User: What surface does this minibinder cover on its target, a thioesterase from Flavobacteriales?
Target: MSFVYHANYVKYFEMGRISWLRNLGFSYKEMEEQGILLPVIELKINFRQSARFDDELTLLTKLIKKPSYTIEFKYEIFKKEEIITFGYTKLIFIKSSNNKPIRCPLNILEAINLEP
Starting binder: MELDLEGFEKIEVDGETYYWNPKNPNFVLEPVRDEDGNPAIKIILLPDESLRDKEAVRKRLEKLRARQ

Here is the predicted structure of the unmutated complex.
């Protein structure tokens, strides 16, 4: 098959938000060790063009708004300068000990405000 | 920037770090920055089923970089 399987785009989005958090100095593993889970509760994907092997794609991951109990990302995937796929995820902060929603940790909120 | 990715292995080519998962072998990830300095990920799509091990993937990446 010369096309990207559609399910792979979900994996790409996940890598994008992991990279986004890492750039702020945070990791999913460290959050889990601190008892904080961040499951996806909403996923939207729009496919505009297919991609083929040897294509080089660029994934941009951007925060939509200040986090609260949820954090929302938008995703744009480019082939060269053309958007071929875009998407959205909403994730919710959960305290692992009781599975209840919590607000975005203050250290993450502070890091977002300090980014140039 | 180092990605913390379960199942991904690092591949070094000419000082650049790539991430590849042998259980999902059809792509490679390279952390980069966009024009505004925001984090981004380059996704390099690999041929289906023809790349089965890390050394083959490294050689493919070397060829692709040489064409840039």
């Amino acid at each position: 098959m010369s096309f990207v399987y559609h399910a792979n785009y979900v994996k790409y989005f996940e890598m994008g938000r992991i990279s986004w958090l890492r750039n702020l100095g945070f990791s999913y593993k460290e959050m889990e060790e601190q008892g904080i889970l961040l499951p996806v509760i909403e996923l939207k994907i729009n496919f505009r063009q297919s991609a083929r092997f040897d294509d080089e794609l660029t994934l941009l991951t951007k925060l939509i708004k200040k986090p609260s109990y949820t954090i929302e990302f938008k995703y744009e995937i480019f082939k060269k300068e053309e958007i071929i796929t875009f998407g959205y995820t909403k994730l919710i902060f959960i305290k692992s000990s009781n599975n209840k929603p919590i607000r975005c940790p203050l250290n993450i909120l502070e890091a977002i405000n300090l980014e140039p | 920037m180092e990605l913390d990715l379960e199942g991904f292995e690092k591949i070094e080519v000419d000082g650049e770090t790539y991430y590849w998962n042998p259980k999902n072998p059809n792509f490679v990830l390279e952390p980069v920055r966009d024009e505004d300095g925001n984090p981004a990920i380059k996704i390099i799509l690999l041929p289906d089923e023809s790349l089965r091990d890390k050394e083959a993937v490294r050689k493919r990446l070397e060829k692709l970089r040489a064409r840039q």

Model: It covers a target helix bearing Y12, M15 and S19, and pairs backbone to backbone with the neighbouring loop and strand from D54 to L59. All structures here come from a model, and the effects on binding are computed from them, not measured.

User: Binder Q68 hydrogen-bonds to target E56 from the chain's end. What does Q68->N do?

Model: Predicted binding is unchanged. The shorter amide makes no lasting contact, which suggests the original bond contributes little. Q68 stays.

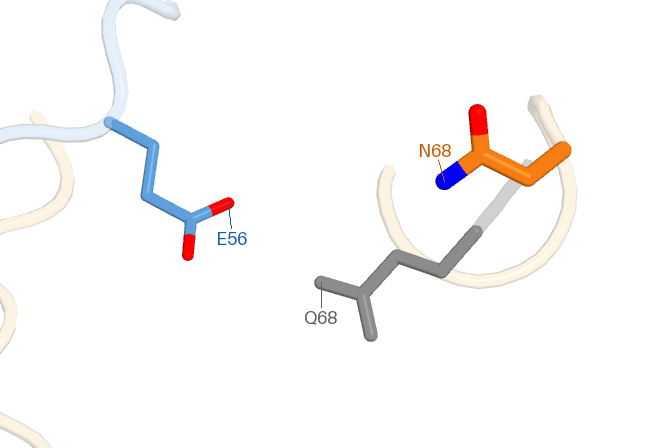
Q68->N near target E56, with the old side chain gray, the new one orange and target residues blue. The close-ups each come from a single predicted structure, whose polar contacts are dashed; the text follows the consensus of the predictions, so the two can differ.

User: Binder loop residue N24 rests against target K11 and hydrogen-bonds to it. How about N24->Q?

Model: This mutant ranks level with the start and is not kept. The longer amide loses steady contact with K11, so that link also seems dispensable.

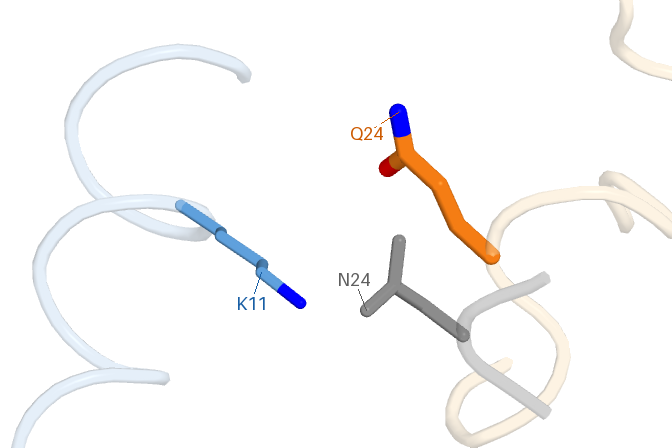
N24->Q beside target K11.

User: What about I41->Y/L64->Y? Binder strand residue I41 packs against target M15, S19 and L59 and pairs with the L59 backbone, while helix residue L64 grazes target D54.

Model: The pair is expected to reduce affinity and is dropped. The binder cannot be placed reliably. Crowding by an aromatic ring is plausible, but this mutant cannot separate the two mutations.

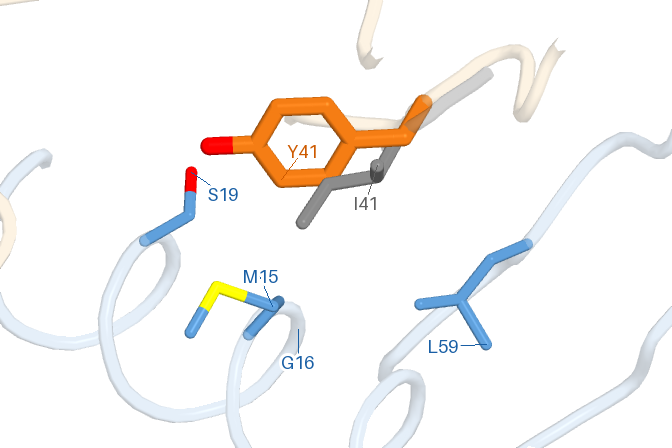
I41->Y with target M15, G16, S19 and L59.

User: And I41->Y alone, against those same target residues?

Model: It also ranks lower, again without a dependable binding arrangement, so it could account for the pair's result. Tyrosine is probably too bulky for the space between the target's helix and strand. The start remains the working design.

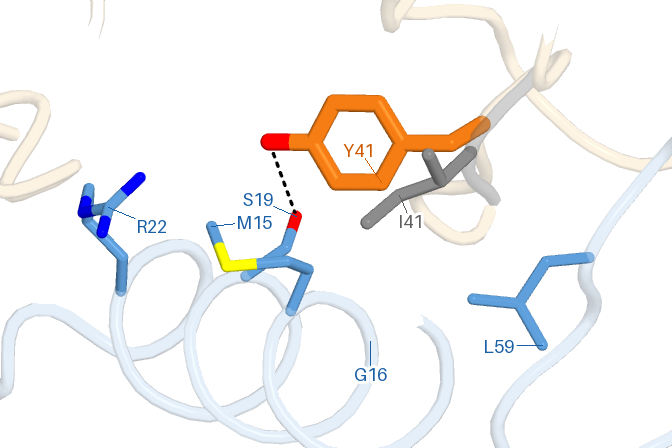
I41->Y with target M15, G16, S19, R22 and L59.

User: Binder P47, in a loop, lies against target F53. What happens with P47->F?

Model: Predicted binding is reduced, so proline stays. The mutant's placement is too uncertain to read contacts from. Proline restricts the backbone, and may hold this loop in a shape that phenylalanine cannot maintain.

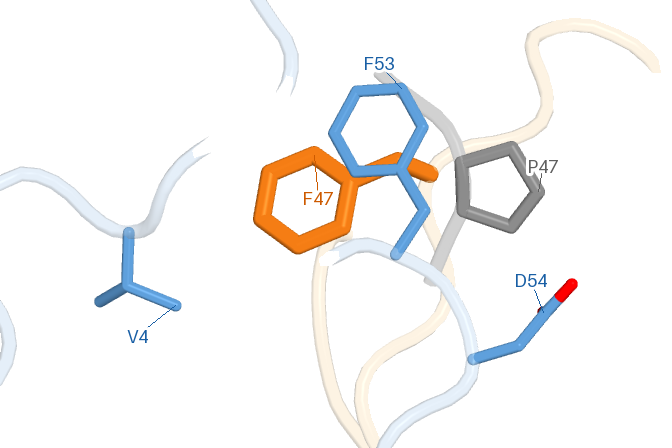
P47->F near target V4, F53 and D54.

User: Back at the binder position facing target M15, S19 and L59, how does I41->L fare?

Model: It is expected to enhance affinity and becomes the working design. Leucine keeps those contacts and the backbone pairing, and binder I43 now reaches target L59 too. Moving the side chain's branch outward probably gives a better fit at the same size.

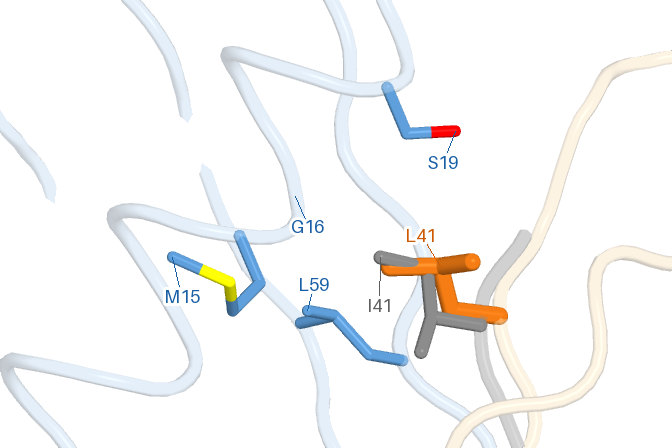
I41->L among target M15, G16, S19 and L59.

User: Next is A40->E/L45->N, on the same binder strand. A40 brushes target T58, L59 and L60. L45 contacts target V4, Y12, A51, R52, F53 and L57, with backbone bonds to D54 and D55.

Model: This ranks lower than the working design and is set aside. Binder E40 lies against target T58 and L60. N45 retains target V4, F53 and the D54 backbone bond and hydrogen-bonds to Y12, but gives up the rest. A small amide may underfill this site, though the glutamate could also be responsible.

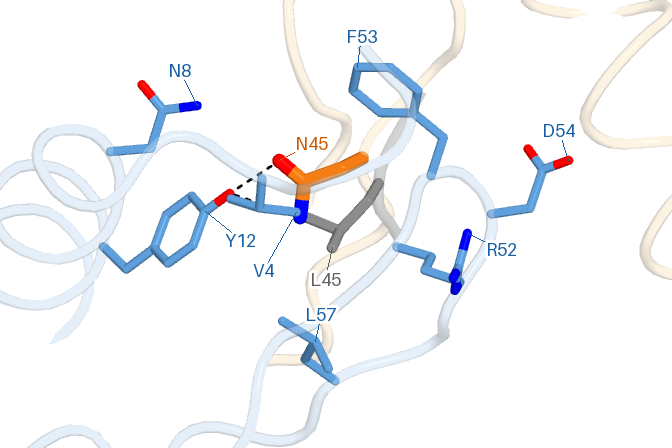
L45->N with target V4, N8, Y12, F53, D54 and L57.

User: What does L41->K do where the binder's leucine meets target M15, S19 and L59?

Model: Predicted binding falls sharply, and leucine is retained. No reliable complex emerges. The likely cost is burying a charge in a largely nonpolar site.

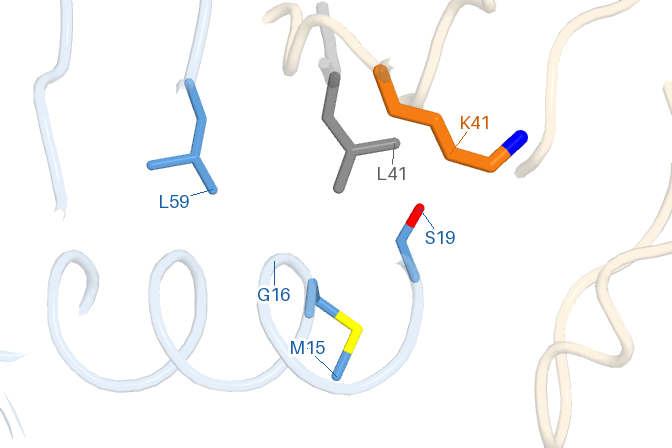
L41->K laid onto the earlier design's pose, with target M15, G16, S19 and L59.

User: Binder helix residue R67 only skims target D54. Does R67->N matter?

Model: The ranking hardly moves, and R67 stays. Asparagine finds no stable partner, but there is apparently little contact to lose.

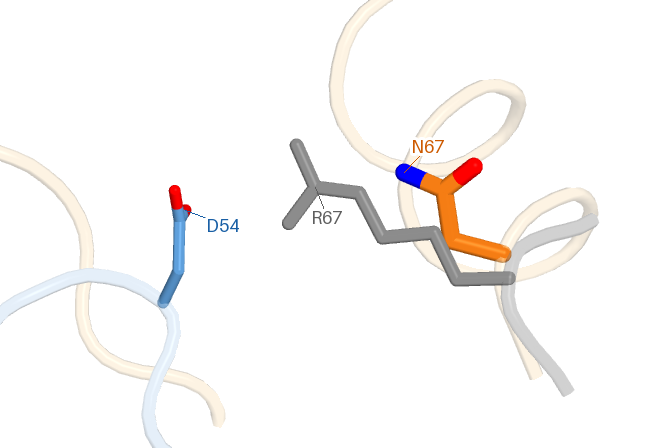
R67->N near target D54.

User: In the working design, binder L64 rests on target D54. What about L64->Y by itself?

Model: Expected affinity is about the same, so it is not adopted. Tyrosine instead packs against target E56 and hydrogen-bonds to it, perhaps trading one modest interaction for another.

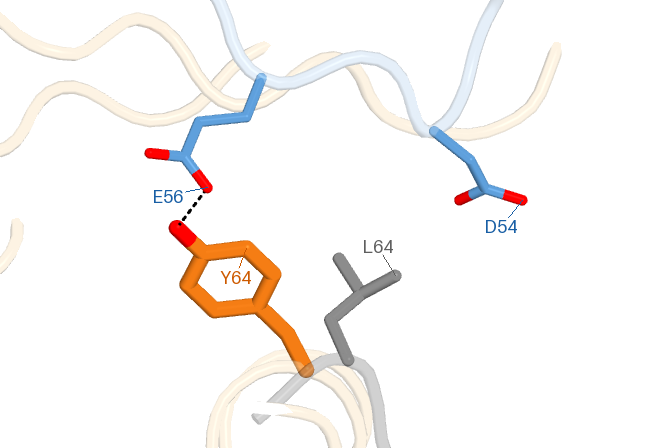
L64->Y beside target D54 and E56.

User: Binder loop residue D4 sits against target R22 in a salt bridge. What follows from D4->R?

Model: Predicted binding is essentially unchanged, and D4 remains. Arginine makes only glancing contact with R22. A flexible, exposed loop may let the like charges avoid each other.

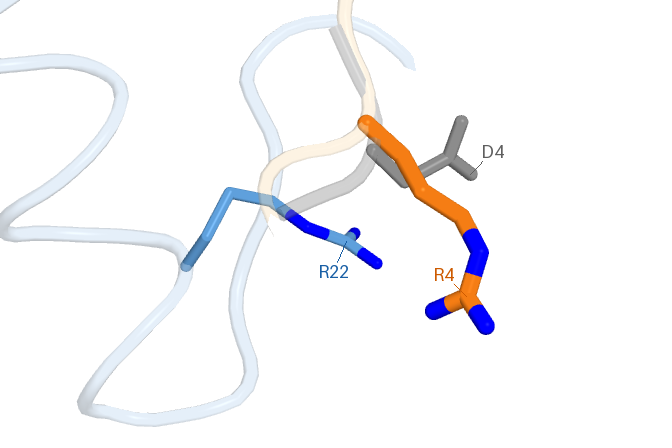
D4->R beside target R22.

User: Nearby, binder E6 has slight contact with target K29. And E6->M?

Model: It ranks alongside the working design and is not carried forward. Methionine lies against K29, but packing on a mobile lysine probably offers little.

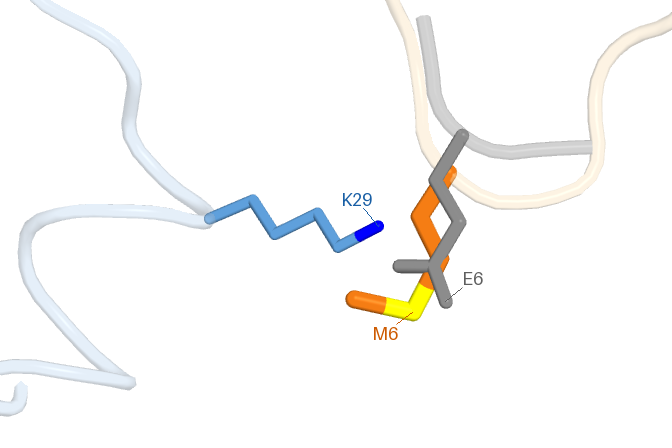
E6->M beside target K29.

User: How does L45->H/L64->H do? Binder L45 occupies the site around target V4, Y12, F53 and L57, and L64 touches target D54.

Model: Predicted binding is improved, and both mutations enter the working design. Binder H45 contacts target V4, N8 and F53, hydrogen-bonds to Y12 and keeps the D54 backbone bond. H64 packs against target E56 and hydrogen-bonds to it, while binder I44 gains contact with target D54 and E56. Histidine may suit these partly polar sites by combining a flat ring with hydrogen bonding. Neither mutation is isolated, though, and similar bonds appear with N45 and Y64, so the bonds alone do not explain the gain.

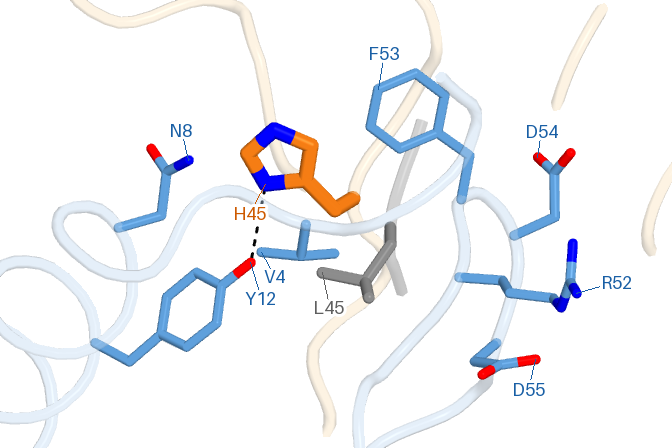
L45->H with target V4, N8, Y12, F53 and D54.

User: Binder A40 still lightly touches target T58, L59 and L60. What about A40->I?

Model: This mutant ranks far lower, so alanine stays. Isoleucine contacts T58 and L60, but binder H64 loses its hold on target E56, and binder E30 comes close to that like charge. Branching next to the backbone may shift the interface unfavorably.

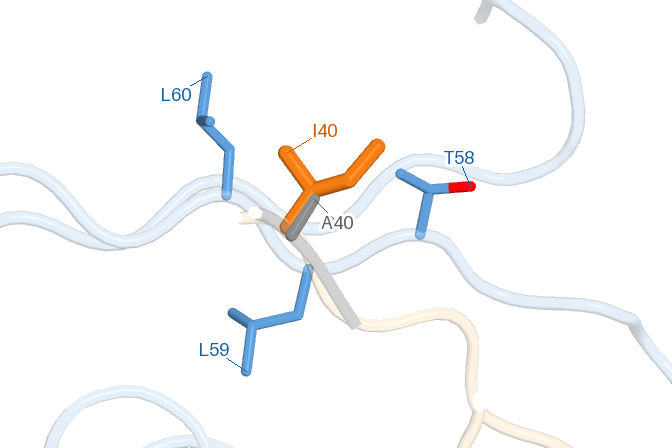
A40->I against target T58, L59 and L60.

User: Binder L5, in the opening loop, lies on target I18. What does L5->K do?

Model: It ranks higher and joins the working design. Lysine forms a salt bridge with target E30. Binder E2 gains a backbone hydrogen bond to target R22, and binder E6 settles against target I18 and R22, while binder L3 leaves target S19. The new charge pair probably helps anchor the loop in a different position.

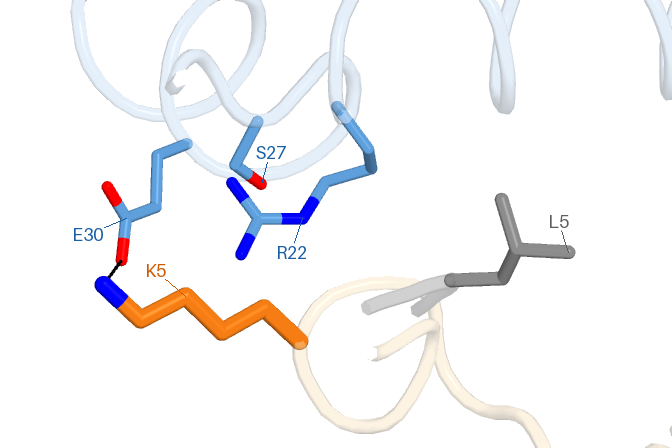
L5->K with the old binder laid onto the new pose, showing target R22, S27 and E30.

User: And A40->L, at the binder alanine that skims target T58, L59 and L60?

Model: No real change in affinity is predicted, and A40 is kept. Leucine contacts T58 and L60 as isoleucine does, without costing binder H64 its contacts. Shape therefore seems to matter more here than size.

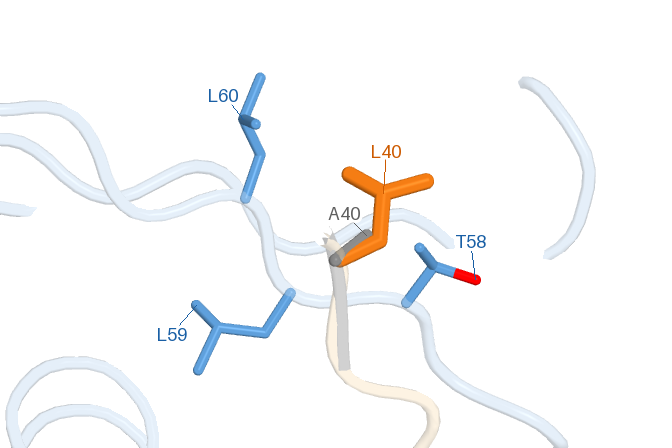
A40->L against target T58, L59 and L60.

User: Which design comes out best overall?

Model: The one carrying L5->K/I41->L/L45->H/L64->H. It ranks far higher than the start, and its interface is predicted with confidence.
Final binder: MELDKEGFEKIEVDGETYYWNPKNPNFVLEPVRDEDGNPALKIIHLPDESLRDKEAVRKRLEKHRARQ

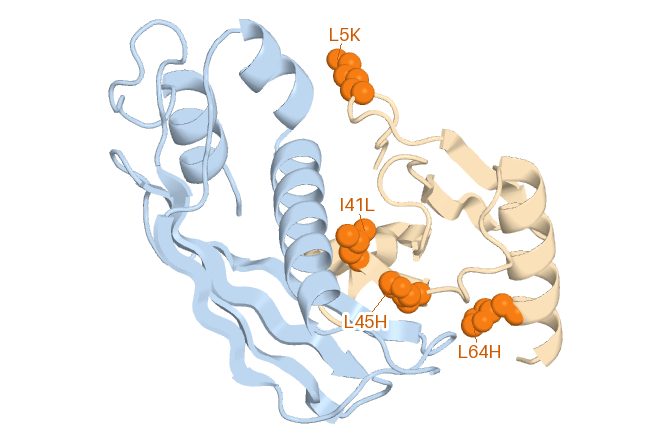
The final complex, with the target pale blue, the binder pale orange and side chains that differ from the start as orange spheres.

User: What does this target want from a binder?

Model: The predictions favor a binder strand whose positions 41, 43 and 45 pair with the backbone of target L59, L57 and D54. Position 41 suits a medium aliphatic side chain, with leucine the best of those tried. Binder I43, F8, F27 and L29 add nonpolar cover around target Y12 and M15, although no mutant tests them.

Around that core, the predictions favor histidines at binder 45 and 64 as a pair, reaching target Y12 and the acidic D54 and E56, and a lysine at binder 5 facing target E30. They argue against tyrosine or lysine at binder 41, isoleucine at 40 and phenylalanine in place of P47. The substitutions tried at peripheral binder positions 4, 6, 24, 67 and 68 leave predicted binding about where it is.